# Side-chain swaps in a minibinder for a phage tail tube protein

The target was the phage tail tube protein from Novosphingobium.

Target sequence: MATDAIIGMGAAVSLDNASGTLTLLGEPITITLPNPQVADVEATHFGSPNRRREYIAGLIEDGEVTFGFNYVPGGPVDVLIMAAIEDGEARTMQVDIPRKGTTPYRFTFEVIVKGWEKAIPIDDRLTATLTARVTGPVTAAEVAP

Starting binder: SNFLFQMYLQLMMFILDNLSPEGRKRFEEVAAEGKEKGLSNKEVFDRQDELLIELNPELKKQVEEKIDKFLKIYEKQIEEEEEKERNQ

All structures and changes in binding described here were predicted by computation, and none was confirmed by measurement.

## Around the target's Arg53 and Ile60

Step 1. After D49F, the binder was predicted to bind tighter. Asp49, on the binder's third helix, had formed a salt bridge with the target's Arg53. Phe49 lost the charge but still lay against that arginine, and binder Asn41 gained a hydrogen bond to the backbone of target Val138. An aromatic ring can stack on an arginine and costs less to remove from water than a carboxylate, which may explain the gain. This variant became the working design.

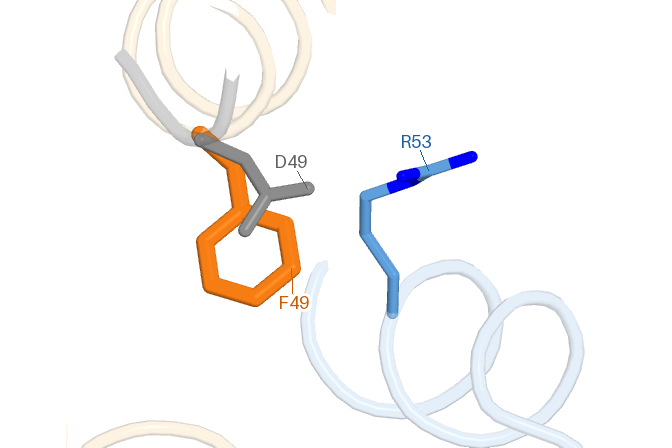
D49F beside the target's Arg53, with the old side chain in gray, the new one in orange and the target in blue. In every panel, a dashed line is a polar contact in that particular model; some don't hold up in repeat predictions, and the text doesn't count them.

Step 2. Y8Q+E64D was expected to strengthen the complex with the target. On the binder's first helix, Tyr8 had rested on target Ile60 and Val138, whereas the slimmer Gln8 met only Ile60. Binder position 64, on helix 4, just grazed target Pro49 with either acid.

Binder Gln10, Met12 and Leu16 picked up contacts with target Leu33, Val138 and Ala140, respectively, although the hydrogen bonds from binder Leu16 and Asn41 were lost. Removing the ring may have let helix 1 settle differently, but neither swap was tested alone. Both were carried forward.

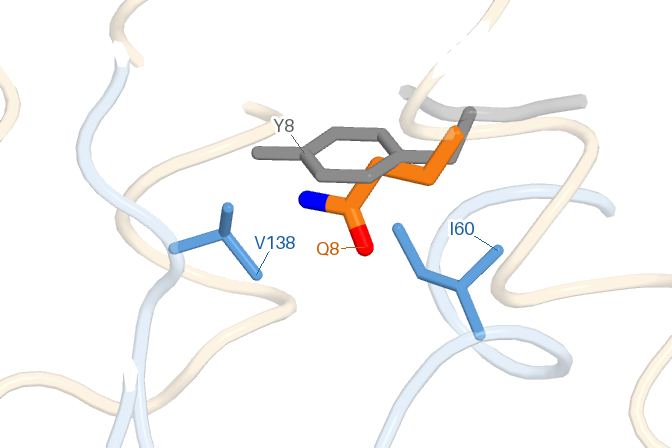
Y8Q with the target's Ile60 and Val138.

## Helix 4 and the edge at target Tyr105

Step 3. The K76Q variant showed predicted binding on par with the working design. Neither lysine nor glutamine at this helix 4 position kept steady contact with the target, so the lost charge probably had little to act on. Neighboring Glu75 slipped off target Phe46 at no apparent cost. The swap was not kept.

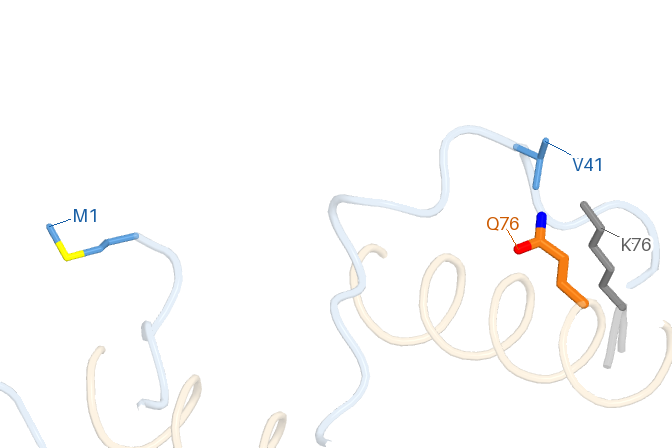
K76Q with the target's Met1 and Val41.

Step 4. With D17F, the predicted affinity for the target fell sharply. Asp17, on binder helix 1, had lain against target Tyr105 and hydrogen-bonded to it through both side chain and backbone. The variant could not be placed reliably on the target, so its new contacts were unknown. A phenyl ring cannot replace a carboxylate's hydrogen bond, and its bulk may also have been hard to accommodate. Asp17 stayed.

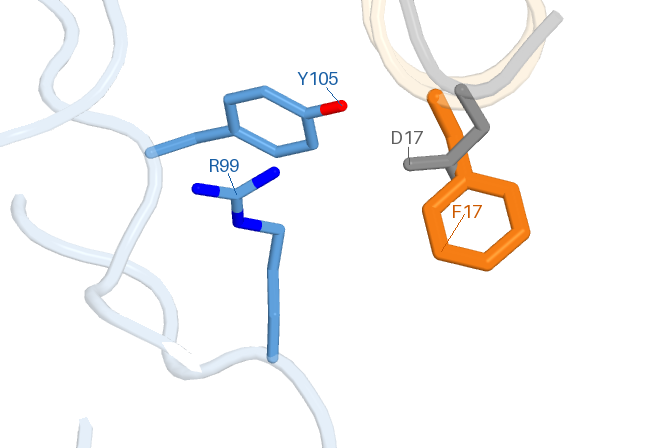
D17F laid onto the earlier design's pose, with the target's Arg99 and Tyr105.

Step 5. After L71I, the binder was predicted to bind about as before. Leu71, on helix 4, had nestled against target Phe46, Tyr55 and Ile56. Isoleucine kept those partners and added Arg52. Small changes elsewhere went both ways: binder Asn41 regained its bond to the target's Val138 backbone, for instance, while binder Lys35 left target Pro137. This hydrophobic patch seemed to accept either branching pattern, and the working design retained leucine.

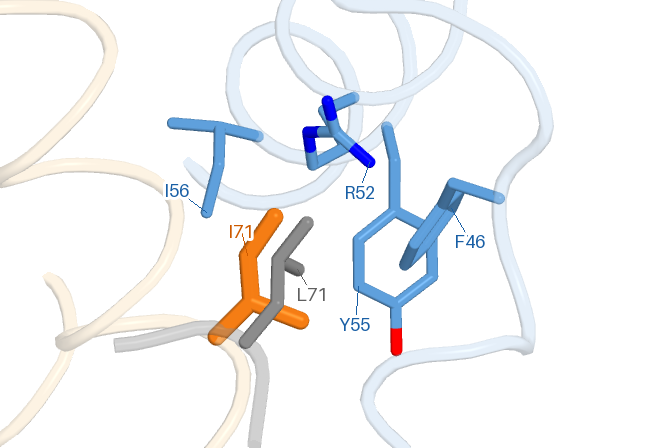
L71I among the target's Phe46, Arg52, Tyr55 and Ile56.

## The target's Ile60 and Val138 patch

Step 6. N41Y+D68E was expected to weaken the complex considerably. Asn41, on binder helix 3, had sat against target Gly136 and Pro137. The larger tyrosine spread across Ala57, Ile60, Glu61, Pro137 and Val138. On helix 4, Glu68 preserved the salt bridge that Asp68 had made with target Arg52.

The binder shifted as a whole. Its first two residues gained hydrogen bonds, but Phe5 came off target Val138, Gln6 lost its bond to the target's Thr32 backbone, and Gln10 left target Leu33. The tyrosine may have acted as a wedge, although the longer acid could also have contributed. Both swaps were dropped.

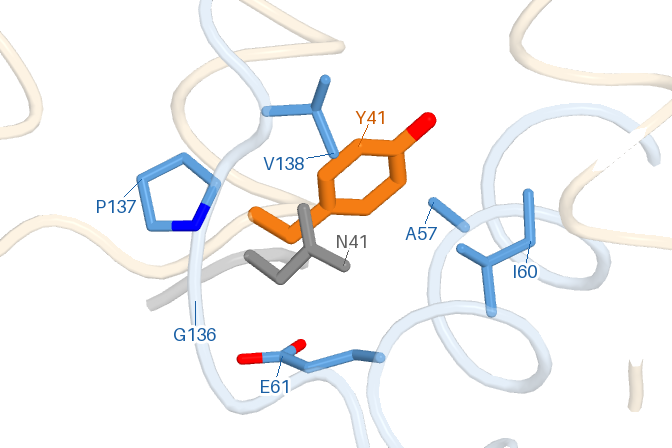
N41Y with the target's Ala57, Ile60, Glu61, Gly136, Pro137 and Val138.

Step 7. The Q8W+E28Q variant showed far weaker predicted binding than the working design. Where binder Gln8 had touched only target Ile60, tryptophan also reached Phe107 and Val138. On helix 2, position 28 traded its contact with target Ala141 for a hydrogen bond to the Ala140 backbone.

Again the binder moved, losing the same Gln6 and Gln10 contacts, along with that between its Met12 and target Val138. A bulky ring at position 8 may have propped helix 1 out of place, which would agree with step 2, but the lost charge at position 28 could not be ruled out. Neither swap was kept. In both this step and the previous one, a residue gained partners while the predicted complex got worse.

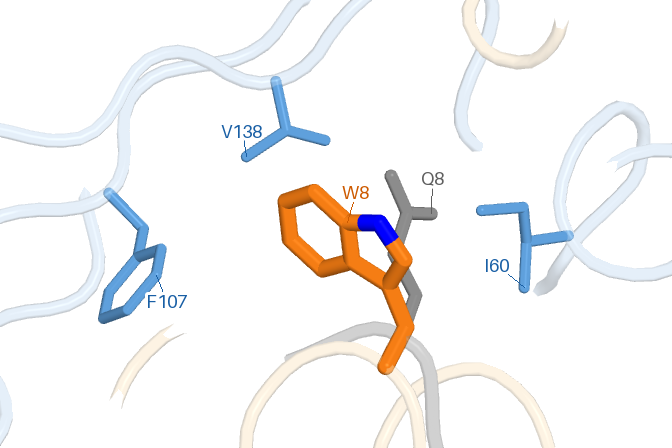
Q8W with the target's Ile60, Phe107 and Val138.

## Target Glu142 and the stretch from Thr32 to Ala43

Step 8. With R24K, the predicted affinity rose. Arg24, on binder helix 2, had formed a salt bridge with target Glu142 but also lay near the positively charged target Arg99. Lysine kept the bridge without that close approach, so the gain plausibly came from holding on to the attraction while easing a repulsion. Binder Met12 also reached target Ala140, while binder Ile73 left target Pro36. Lys24 joined the working design.

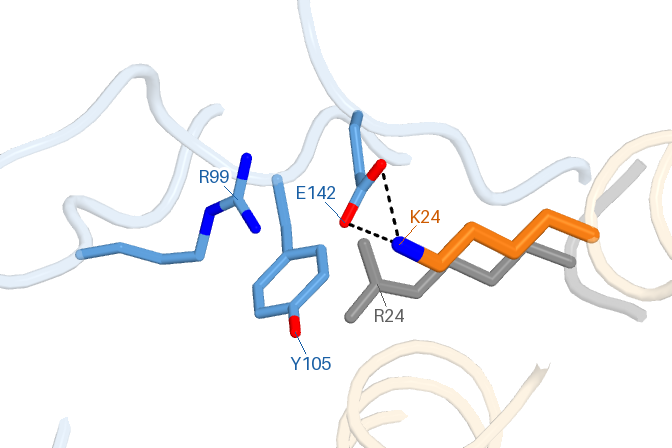
R24K with the target's Arg99, Tyr105 and Glu142.

Step 9. After K69Q, the predicted binding was much the same. Lysine and glutamine at this helix 4 position both leaned on target Pro36, a contact that presumably needed the carbon portion of the side chain more than its charge. Binder Met7 gained target Ile60, while binder Asn2 and Lys72 lost target Val65 and Val41. The working design was left as it was.

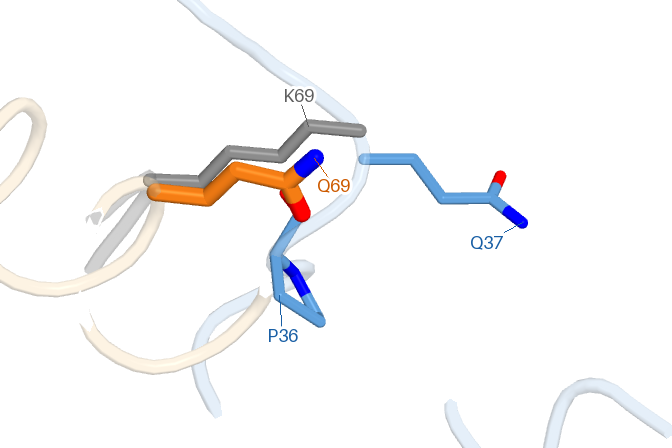
K69Q near the target's Pro36 and Gln37.

Step 10. Q6N was expected to leave the complex about as stable. Gln6, on binder helix 1, had hydrogen-bonded to the backbone of target Thr32 and Leu33. The shorter asparagine kept the Thr32 bond and still rested on Leu33. New hydrogen bonds, from binder Gln10 to the target's Pro34 backbone and from binder Ser40 and Lys42 to target Glu61, may have offset the lost one. Gln6 was retained.

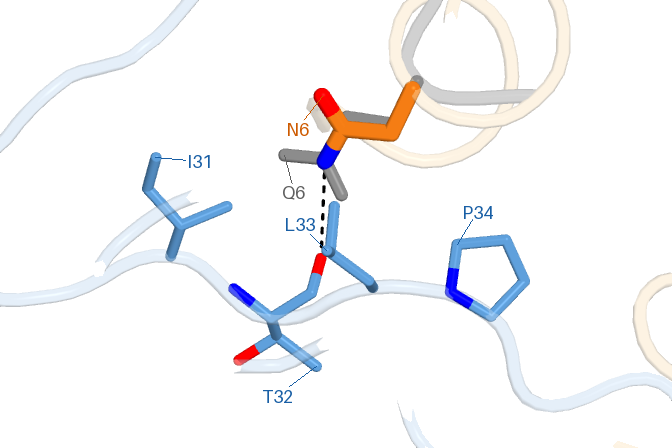
Q6N along the target's Ile31, Thr32, Leu33 and Pro34.

Step 11. The F70Y variant was predicted to bind about as well as the working design. Phe70, on binder helix 4, had lain against target Pro36, but tyrosine, with its added hydroxyl, held no lasting contact. Binder Glu75 also left target Phe46. These contacts appeared to contribute little, and the swap was not adopted.

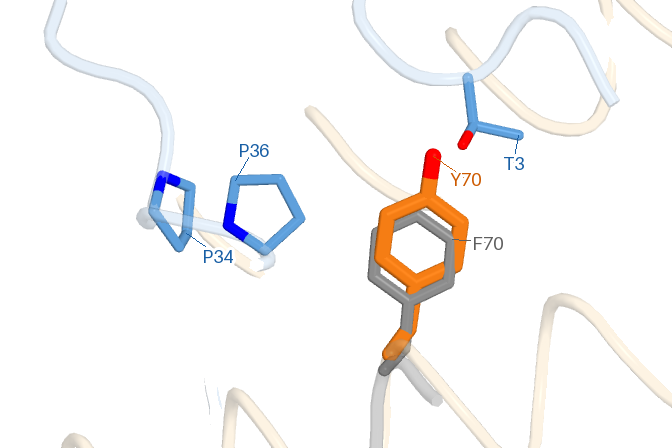
F70Y with the target's Thr3, Pro34 and Pro36.

Step 12. With K72V, the predicted affinity stayed roughly where it was. Lys72, on binder helix 4, had touched target Val41, and valine met Ala39 and Ala43 instead. One modest nonpolar contact seemed as good as another along this target loop. The binder's Gln10 and Ser40 hydrogen bonds from step 10 reappeared, again with no net benefit. Lys72 remained.

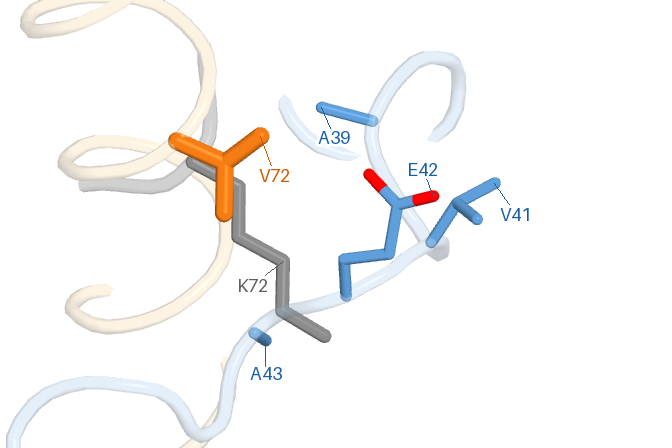
K72V with the target's Ala39, Val41, Glu42 and Ala43.

Step 13. After K24M, the binder was predicted to bind far more loosely, and no trustworthy arrangement of the complex emerged. Binder Lys24 had both rested on target Glu142 and paired with its charge. Methionine is similar in length but neutral, so it could not supply that salt bridge. Together with step 8, this suggested that position 24 needed a positive charge, best delivered by lysine among the residues tried. The swap was discarded.

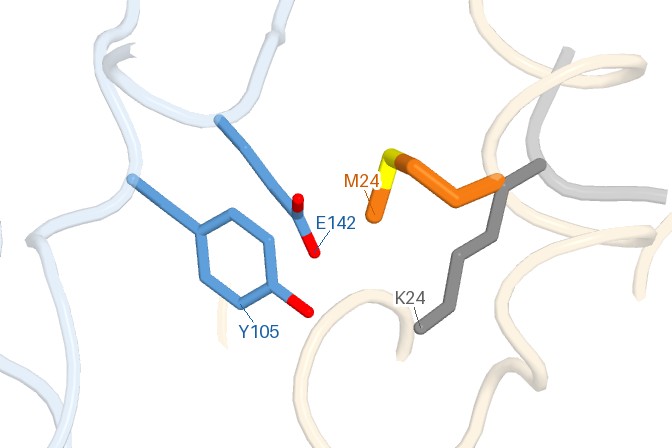
K24M with the target's Tyr105 and Glu142.

## Along binder helices 1 and 4

Step 14. F5M+K66F was expected to weaken the complex. Phe5, on binder helix 1, had occupied a hydrophobic pocket made of target Val65, Phe109, Val134 and Val138, and methionine touched the same residues. Position 66, on helix 4, had no steady target partner before or after. Elsewhere, binder Asp64 and Ile67 gained contacts and Lys72 lost one, while binder Asp17 came close to the like-charged target Glu142.

The contacts at the swapped positions did not explain the loss. Flexible methionine may have filled the pocket less snugly than a rigid ring, or Phe66 may have disturbed the binder itself. Neither was carried forward.

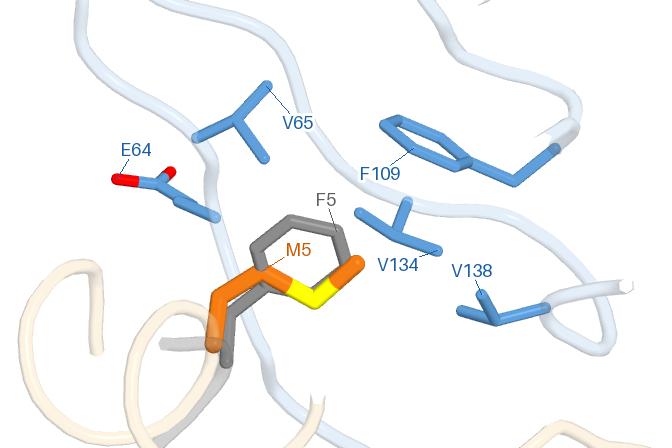
F5M with the target's Glu64, Val65, Phe109, Val134 and Val138.

Step 15. The L4G+K69Q variant was predicted to bind more strongly than the working design. Leu4, near the start of binder helix 1, had pressed on target Leu59, whereas glycine only brushed Leu59 and Ile60. Binder Gln69 kept target Pro36 and added Ala39. Binder Ser1 now made backbone-to-backbone hydrogen bonds with target Asp62 and Glu64, and binder Asp68 reached target Ala43, while Asn2, Lys72 and Glu75 of the binder each lost a contact.

K69Q alone had made little difference to the same working design in step 9, so the gain pointed to L4G, by itself or in concert with Gln69. Glycine's small size and flexibility may have let the binder's N-terminus lie along the target's backbone. Both swaps were kept.

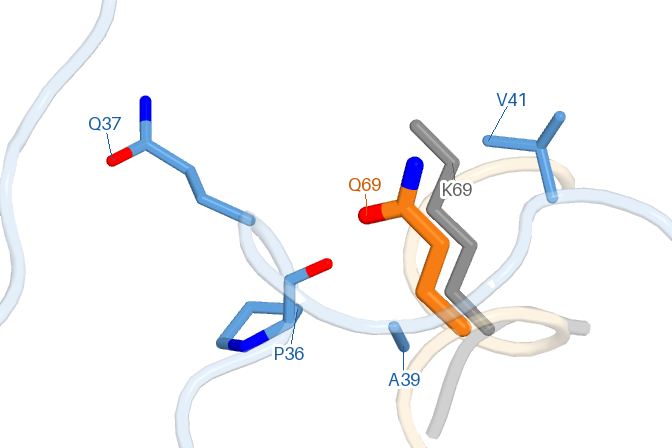
K69Q with the target's Pro36, Gln37, Ala39 and Val41.

Step 16. With L16M+I67M, the predicted affinity hardly moved. On binder helix 1, Met16 kept leucine's contact with target Tyr105 but lost Ala140. On helix 4, Met67 kept isoleucine's contact with target Ile56 but lost Arg52. Binder Asp64 gave up a salt bridge with target Arg52 and binder Ile73 left target Pro34, while binder Leu71 and Glu75 gained target Arg52 and Phe46. The changes seemed to balance, and the pair was not kept.

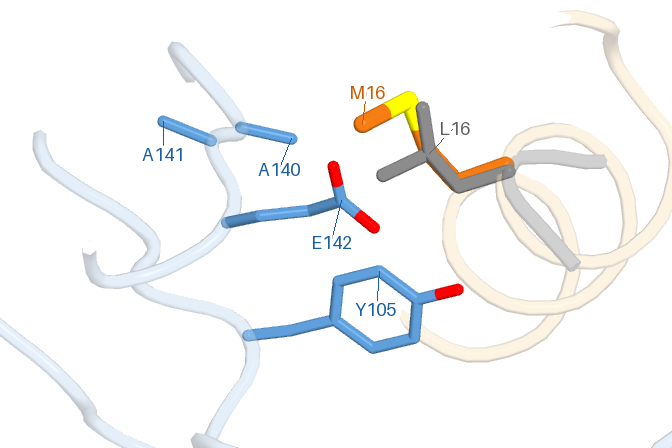
L16M with the target's Tyr105, Ala140, Ala141 and Glu142.

## The whole interface

The best design was the one from step 15, carrying L4G+Y8Q+R24K+D49F+E64D+K69Q. It was predicted to bind far better than the starting binder, with a confidently modelled interface.

Final binder: SNFGFQMQLQLMMFILDNLSPEGKKRFEEVAAEGKEKGLSNKEVFDRQFELLIELNPELKKQVDEKIDQFLKIYEKQIEEEEEKERNQ

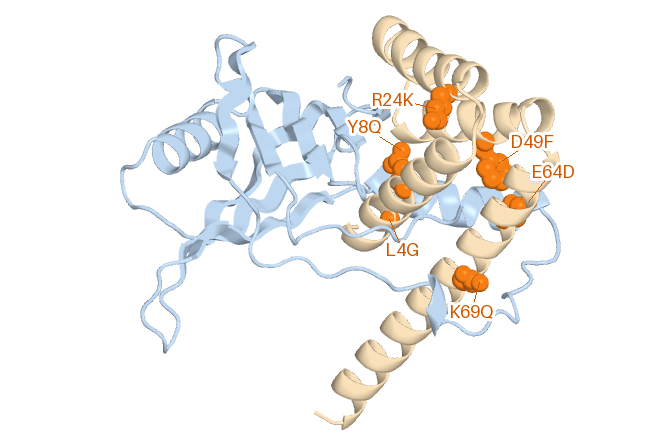
The final complex, with the target in pale blue, the binder in pale orange and the side chains that differ from the start as orange spheres.

The predictions favored a hydrophobic face on binder helix 1, with Phe5 in the pocket at target Val65, Phe109 and Val134, and Leu9, Met12, Met13 and Leu16 covering the surface around target Tyr105 and Phe107. Two polar positions appeared especially important: Asp17, hydrogen-bonding to target Tyr105, and a positive residue at 24, preferably lysine, paired with target Glu142.

On helix 4, the favored design set hydrophobic side chains at 67 and 71 against target Ile56, and acids at 64 and 68 against target Arg52. Phenylalanine was preferred to aspartate at binder position 49, although its contact with target Arg53 did not persist in the final model. Glycine at 4 and glutamine at 8, each introduced as part of a pair, suggested that less bulk suited the surface at target Leu59 and Ile60. Binder positions 69, 70, 72 and 76 tolerated the swaps tried.

The predictions argued most clearly against replacing Asp17 or Lys24 with a nonpolar residue. With less certainty, since those swaps came in pairs, they also disfavored giving up the ring at position 5 and placing large aromatics at 8 or 41, where extra contacts came with a displaced binder.